Interviewer: The target is a NET domain-containing protein from a viral metagenome: MDTQTKNPLTEEETPRPPPPPPPPIDVNKLIKKLEKEGMEKTALLNSKEIDDPNIMIHELTKIMTDGDKEFKEKTGRNMTYAEMRAAYG

The starting nanobody is: DVQLQESGGGLVQAGGSLRLSCAASGSISSFLFMGWWRQAPGKEREFVARITKKGSTGLADSVKGRFTISIDSAENTLALQMNRLKPEDTAVYYCFAYRLRMYWGQGTQVTVSS

Predicted structure:
Amino acid sequence: MDTQTKNPLTEEETPRPPPPPPPPIDVNKLIKKLEKEGMEKTALLNSKEIDDPNIMIHELTKIMTDGDKEFKEKTGRNMTYAEMRAAYG
Amino acid sequence: DVQLQESGGGLVQAGGSLRLSCAASGSISSFLFMGWWRQAPGKEREFVARITKKGSTGLADSVKGRFTISIDSAENTLALQMNRLKPEDTAVYYCFAYRLRMYWGQGTQVTVSS
Repeated sequence: MDTQTKNPLTEEETPRPPPPPPPPIDVNKLIKKLEKEGMEKTALLNSKEIDDPNIMIHELTKIMTDGDKEFKEKTGRNMTYAEMRAAYG
Repeated sequence: DVQLQESGGGLVQAGGSLRLSCAASGSISSFLFMGWWRQAPGKEREFVARITKKGSTGLADSVKGRFTISIDSAENTLALQMNRLKPEDTAVYYCFAYRLRMYWGQGTQVTVSS
């Protein structure tokens, strides 16, 4: 029965150690890099005055999915929703 | 600035239907396009549907024939009609809109039980 009463904190049983941290990468710096690159690519798309919204949607989606891939390759995980908002709006 | 607010999420049985709405703080006609993405726990974000200012639509293959995207100009809302729902449609659904940049809503949970 898992009726866990609080155990004294003066001794500890060591549980399985947490997994090692991912490689040394500054996630906030990566998000800002992706935001900057995304804004630059979006500004370039806007300057082309593309008439076909389907082309714009495709190109904007590609910016985001390429950024998602880079994030996953460098961090080993997907962006959280908050990180996606910070990078892409 | 633009704010997007989703509504209409909830729990529904497989085979059922649900209609999501997204209200925008500004005129919806000002966006070049709007749409829906979704994200299930532990999975990548997935495009669902989009609609352009001129009414052209595009849907993901996984939802074609089951979902319909539309704009209600009178209510200034974007809608996603979801029919024949499956458990794999369970996700948080996010409204998005584009005008010089992307805007995103906070999401609404859709849960499809068998």

Designer: Every structure and binding outcome here is a prediction, with no measured affinity behind it.

Interviewer: Numbering each chain sequentially, round one makes Y98->Q + L100->H in the binder's CDR3. What happens?

Designer: The pair ranks lower, so the starting design remains the baseline. Y98 lies against target T42, M56 and L60 and hydrogen-bonds to target N46, as does the backbone of L100. The variant cannot be placed reliably on the target, so its contacts are unknown.

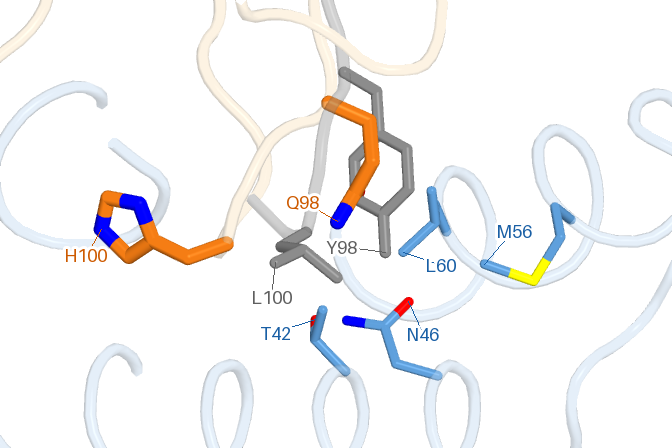
Y98->Q + L100->H near target T42, N46, M56 and L60, with old side chains gray, new ones orange and target residues blue. Throughout, dashed lines are the polar contacts of just the one model drawn; a bond that most other predictions lack is treated as absent in the text.

Interviewer: What about L32->Q + R50->P, in CDR1 and CDR2?

Designer: This is expected to enhance affinity and becomes the baseline. Where L32 rests on target P53 and M56, Q32 hydrogen-bonds to the backbone of target I50. Proline gives up R50's hydrogen bond to target N54 and its contact with I57, and finds no lasting partner. Either the new bond or the removal of arginine could be responsible.

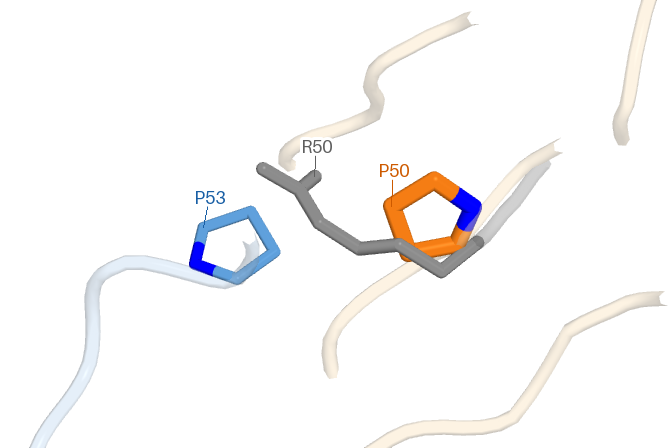
R50->P near target P53, with the old binder laid onto the new pose.

Interviewer: And T52->W in CDR2?

Designer: Computed binding goes up, and the substitution is kept. Threonine reaches only target P53, whereas tryptophan covers D52, P53 and M56, so its broad ring probably buries more surface. Binder W104 also trades its contact with target Y88 for a backbone hydrogen bond to G89.

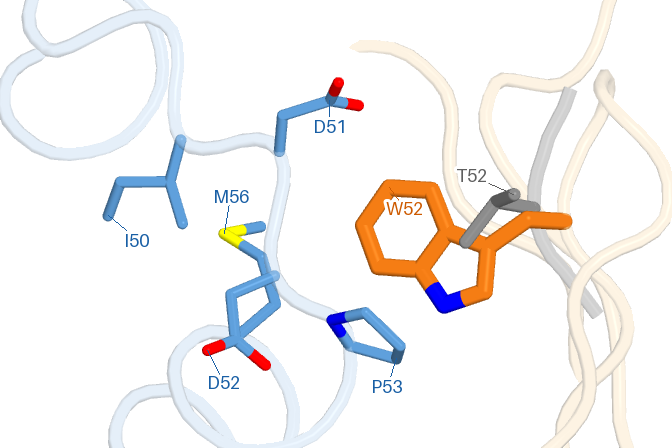
T52->W beside target I50, D51, D52, P53 and M56.

Interviewer: How does Q32->R + M102->L fare, in CDR1 and CDR3?

Designer: It ranks far lower and is dropped. R32 bonds to the backbone of target I50, which Q32 only grazes in this baseline. But M102 spans target L60, M64 and Y88, and leucine keeps only M64. Binder F96 and W104 also lose contacts, although F47 and P50 gain some. Flexible methionine may fit this hydrophobic patch better than branched leucine, but that substitution isn't isolated.

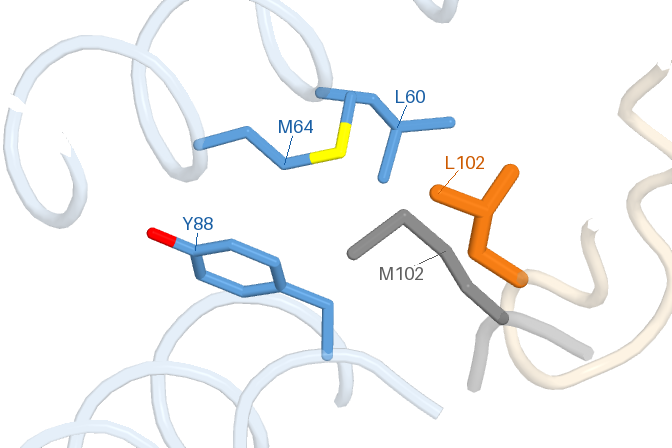
M102->L among target L60, M64 and Y88.

Interviewer: Round five pairs P50->V + R101->E, in CDR2 and CDR3.

Designer: That is predicted to weaken binding greatly, so the baseline stands. Beforehand, P50 only brushes target P53, and R101 skims target E35, T42, Y88 and G89. The variant has no dependable pose. A glutamate near target E35 might be repelled, though that is conjecture.

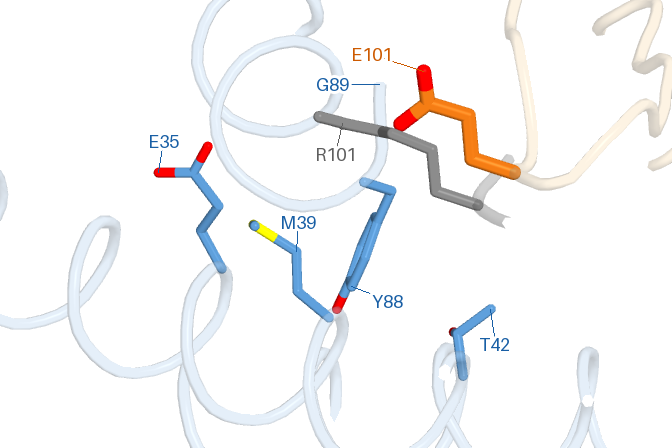
R101->E near target E35, M39, T42, Y88 and G89.

Interviewer: What comes of F33->I + Y98->R + R101->P, across CDR1 and CDR3?

Designer: Computed binding goes down sharply, and none is kept. The binder shifts, with I33 meeting target T42, N46 and L60 where F33 covers M56, I57 and L60. R98 bonds to the backbone of target E35 and Y88, abandoning tyrosine's partners N46, M56 and L60. P101 hardly reaches target M39, and binder L100 loses its bond to N46. Removing both aromatic rings may unseat the binder from the target's hydrophobic helix face.

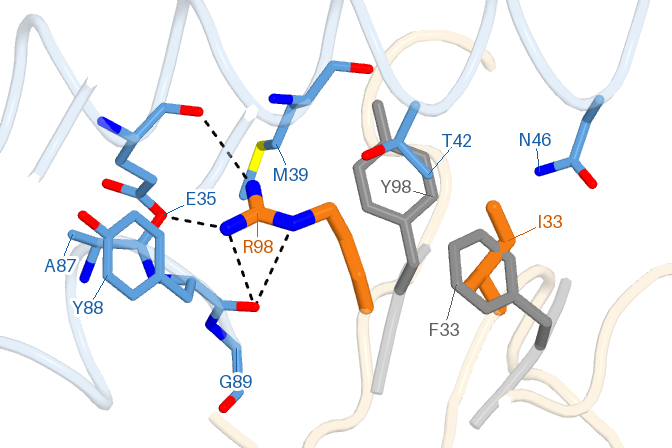
Y98->R + F33->I with target E35, M39, T42, N46 and Y88, the old binder laid onto the new pose.

Interviewer: And W52->H + L100->H + Y103->N, in CDR2 and CDR3?

Designer: The set is predicted to be very harmful and is discarded. H52 touches target D51 instead of covering D52, P53 and M56. Binder position 100 keeps a backbone bond to target T42 but loses the one to N46, while 103 stays marginal beside target G89. The smaller ring at 52 is a plausible cause, though the blame may be shared.

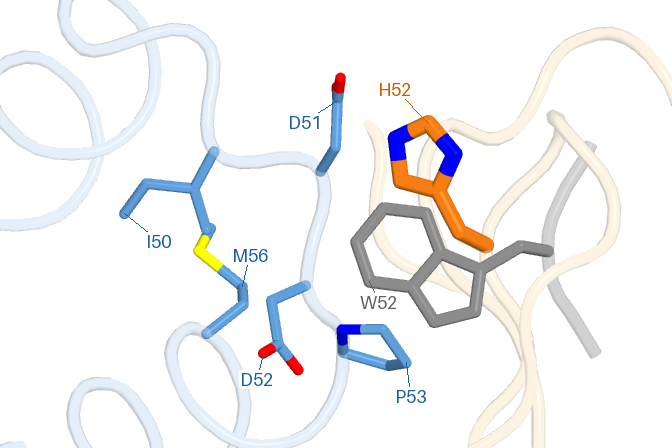
W52->H beside target I50, D51, D52, P53 and M56.

Interviewer: What does Y98->W do alone in CDR3?

Designer: It is expected to reduce affinity, so tyrosine stays. Tryptophan still lies on target M56 and L60 and also touches T42 and N46, but tyrosine's hydrogen bond to N46 disappears. Binder L100 loses its own bond to N46, and F33 leaves target I57. Extra bulk apparently cannot replace a well-placed hydroxyl.

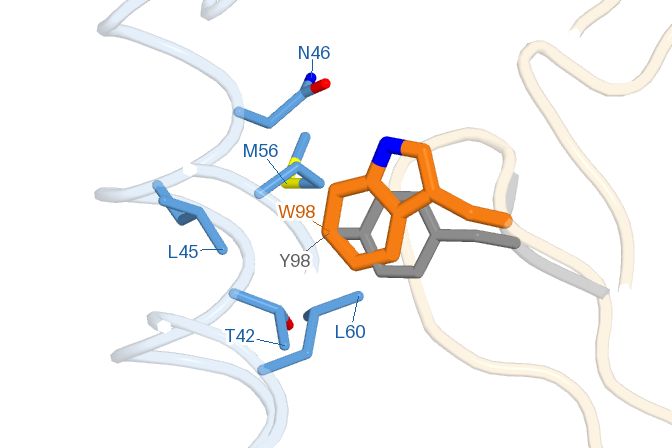
Y98->W among target T42, L45, N46, M56 and L60.

Interviewer: Round nine is I28->V in CDR1.

Designer: It is predicted to be harmless but no improvement, and the baseline keeps isoleucine. Neither residue makes lasting contact with the target, which probably explains why trimming a carbon matters so little.

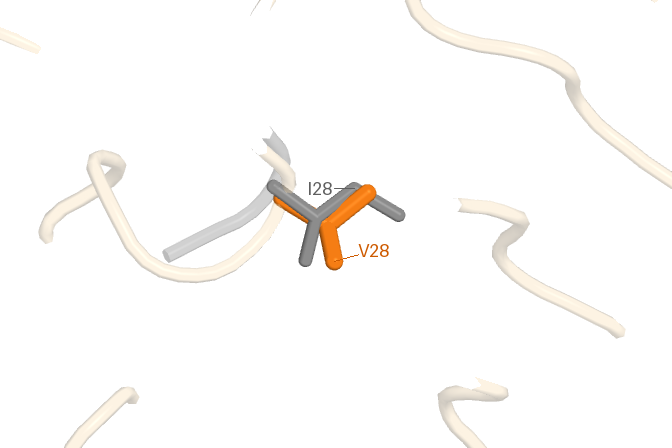
I28->V, with no target residue close enough to draw.

Interviewer: What about S29->D + P50->Y + S56->D, in CDR1 and CDR2?

Designer: This is predicted to strengthen binding greatly, and all three enter the baseline. Y50 lies against target P53 and I57, where proline only brushes P53. Binder W52 gains packing and a hydrogen bond with target D51, although binder W37 leaves target M64 and binder R45 loses its salt bridge to D68. Neither new aspartate holds a target contact. Tyrosine filling space is therefore the likeliest explanation, but the added negative charge could contribute.

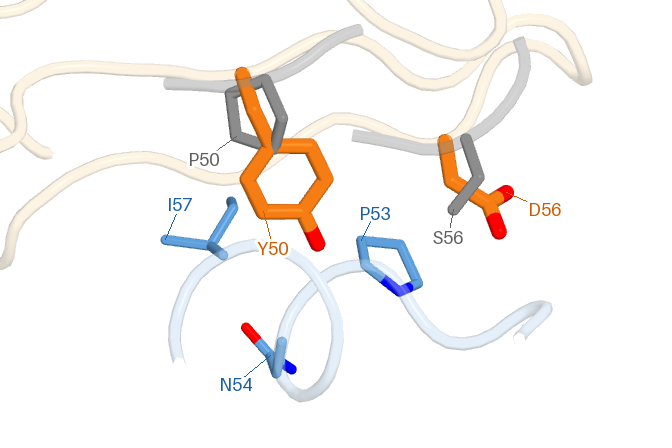
P50->Y + S56->D with target P53, N54 and I57.

Interviewer: And F33->L in CDR1?

Designer: It ranks about the same, and phenylalanine stays. Leucine keeps target I57 but gives up M56 and L60. Binder W52 loses its bond to target D51, while Y98 gains contact with target T42. The contacts don't explain why those losses cost so little.

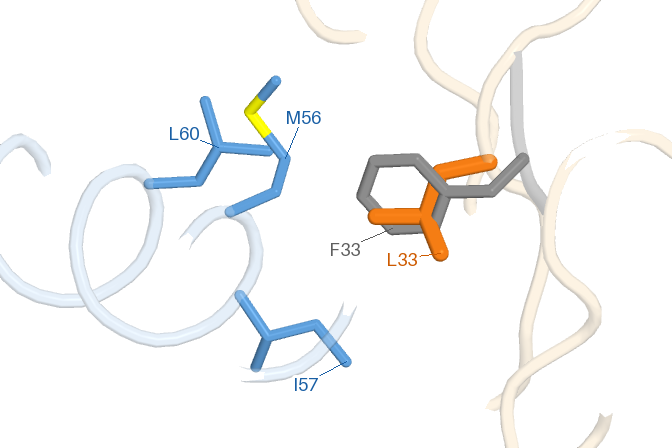
F33->L beside target M56, I57 and L60.

Interviewer: How does F96->Y + M102->R do in CDR3?

Designer: It is expected to reduce affinity severely and is not kept. F96 sits on target L60, and M102 on L60, M64 and Y88. No trustworthy pose emerges for the variant. Bringing a hydroxyl and a charge into this greasy patch could be costly, since both would have to shed water.

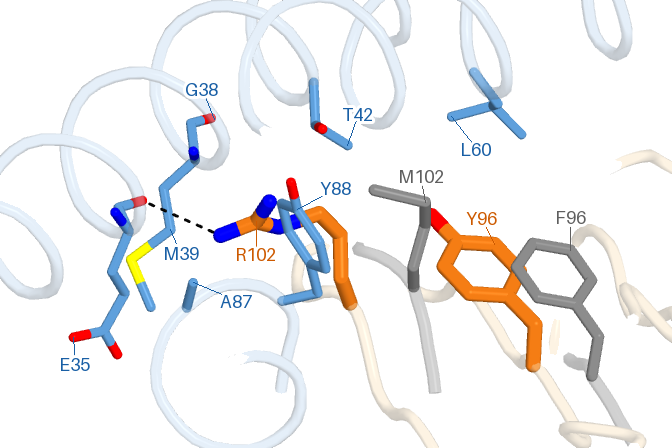
F96->Y + M102->R with target E35, M39, T42, L60 and Y88.

Interviewer: Next is Q32->F + K54->R + R101->W, one in each CDR.

Designer: Computed binding is essentially unchanged, so the baseline holds. F32 loses glutamine's bond to the backbone of target I50. R54 forms a salt bridge with target D51, where lysine has no steady partner, and W101 extends arginine's contact with target M39 to G38, T42 and Y88. Gains and losses may cancel, or each may simply matter little.

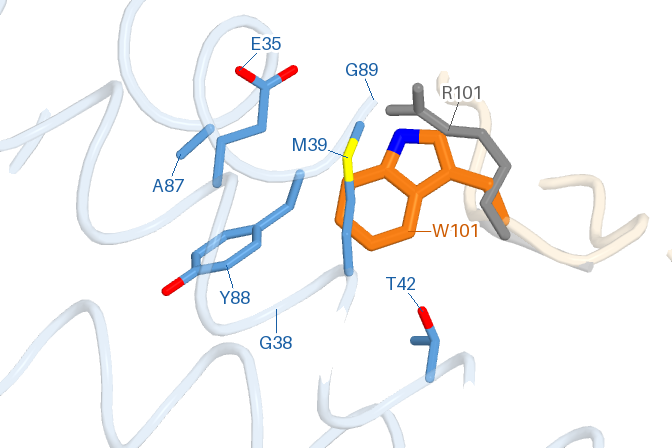
R101->W near target E35, G38, M39, T42 and Y88.

Interviewer: What happens with Y50->R + W52->T in CDR2?

Designer: Restoring these starting residues ranks far lower, so both aromatics stay. R50 bonds to target N54 and touches I57 but lacks tyrosine's contact with P53. T52 retains only target P53, losing D51, D52 and M56. Binder W37 and R45 regain framework contacts, but these apparently cannot make up for the rings' coverage.

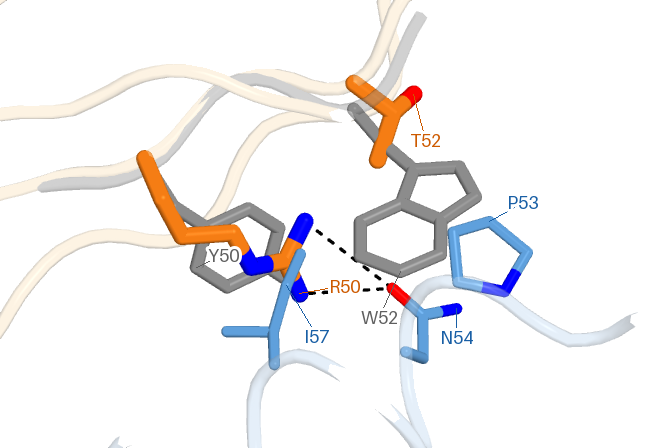
Y50->R + W52->T near target P53, N54 and I57, with the old binder laid onto the new pose.

Interviewer: And Y50->R + Y98->M, in CDR2 and CDR3?

Designer: The pair is predicted to be harmful and is set aside. R50 keeps target P53 but loses I57. M98 lies on target T42, M56 and L60 without tyrosine's bond to N46. The backbone bond to N46 passes from binder L100 to R99, and R101 gains a salt bridge with target E35, while binder Q32 and W52 lose their hydrogen bonds. Either tyrosine could account for the decline.

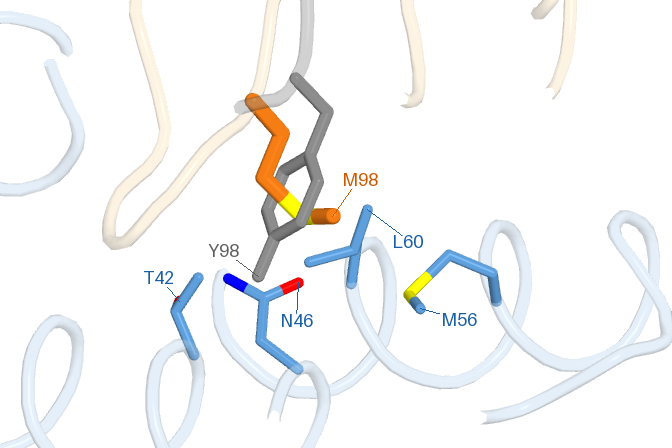
Y98->M among target T42, N46, M56 and L60.

Interviewer: What does M102->S do in CDR3?

Designer: Computed binding goes down steeply, and methionine stays. Serine scarcely reaches target L60, Y88 and G89, and contact with M64 is gone. Binder Q32 and W52 lose their hydrogen bonds, and W104 leaves target M84. This round isolates position 102, suggesting that a short polar side chain leaves an important hydrophobic space unfilled.

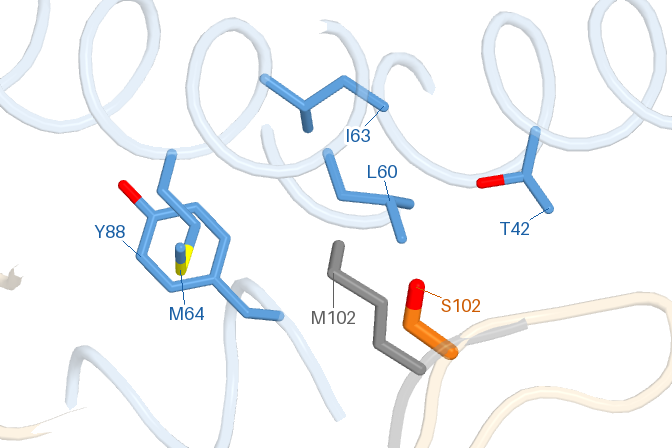
M102->S among target T42, L60, I63, M64 and Y88.

Interviewer: Which design comes out best overall?

Designer: The baseline from round ten, which ranks far higher than the start. It carries S29->D + L32->Q + R50->Y + T52->W + S56->D, giving: DVQLQESGGGLVQAGGSLRLSCAASGSIDSFQFMGWWRQAPGKEREFVAYIWKKGDTGLADSVKGRFTISIDSAENTLALQMNRLKPEDTAVYYCFAYRLRMYWGQGTQVTVSS

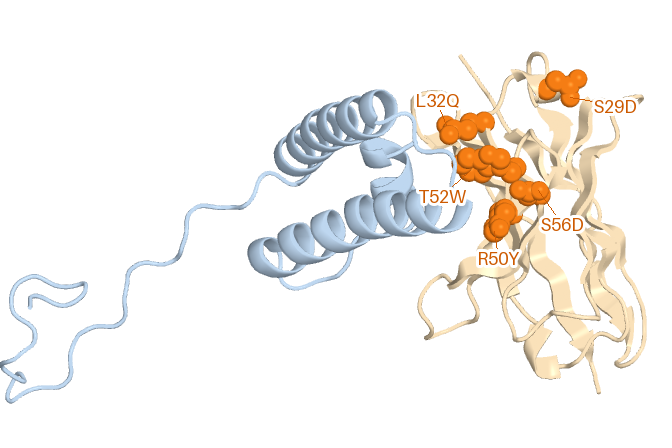
The whole final complex, target pale blue and binder pale orange, with side chains that differ from the start as orange spheres.

Interviewer: What does this target want from a binder?

Designer: The predictions favor broad hydrophobic coverage with well-placed hydrogen bonds. In CDR2, that means large aromatics: tryptophan at 52 over target D51, D52, P53 and M56, and probably tyrosine at 50 against P53 and I57. In CDR3, they favor a long, flexible, nonpolar methionine at 102 against target L60, M64 and Y88. Tyrosine suits 98, where it covers target M56 and L60 and joins the binder's L100 backbone in bonding to N46.

Binder F33 and F96 also meet target L60, while framework R45, Y94, W104 and G105 engage the target's C-terminal stretch, though no round substitutes those four. The binder tolerates valine at 28, leucine at 33 and one combined change at 32, 54 and 101, all without predicted gain.

The predictions argue against shrinking the CDR2 aromatics, replacing Y98 even with a larger ring, or putting a polar or charged side chain at 102. A new salt bridge or hydrogen bond is no assurance of better computed binding when that central packing is lost.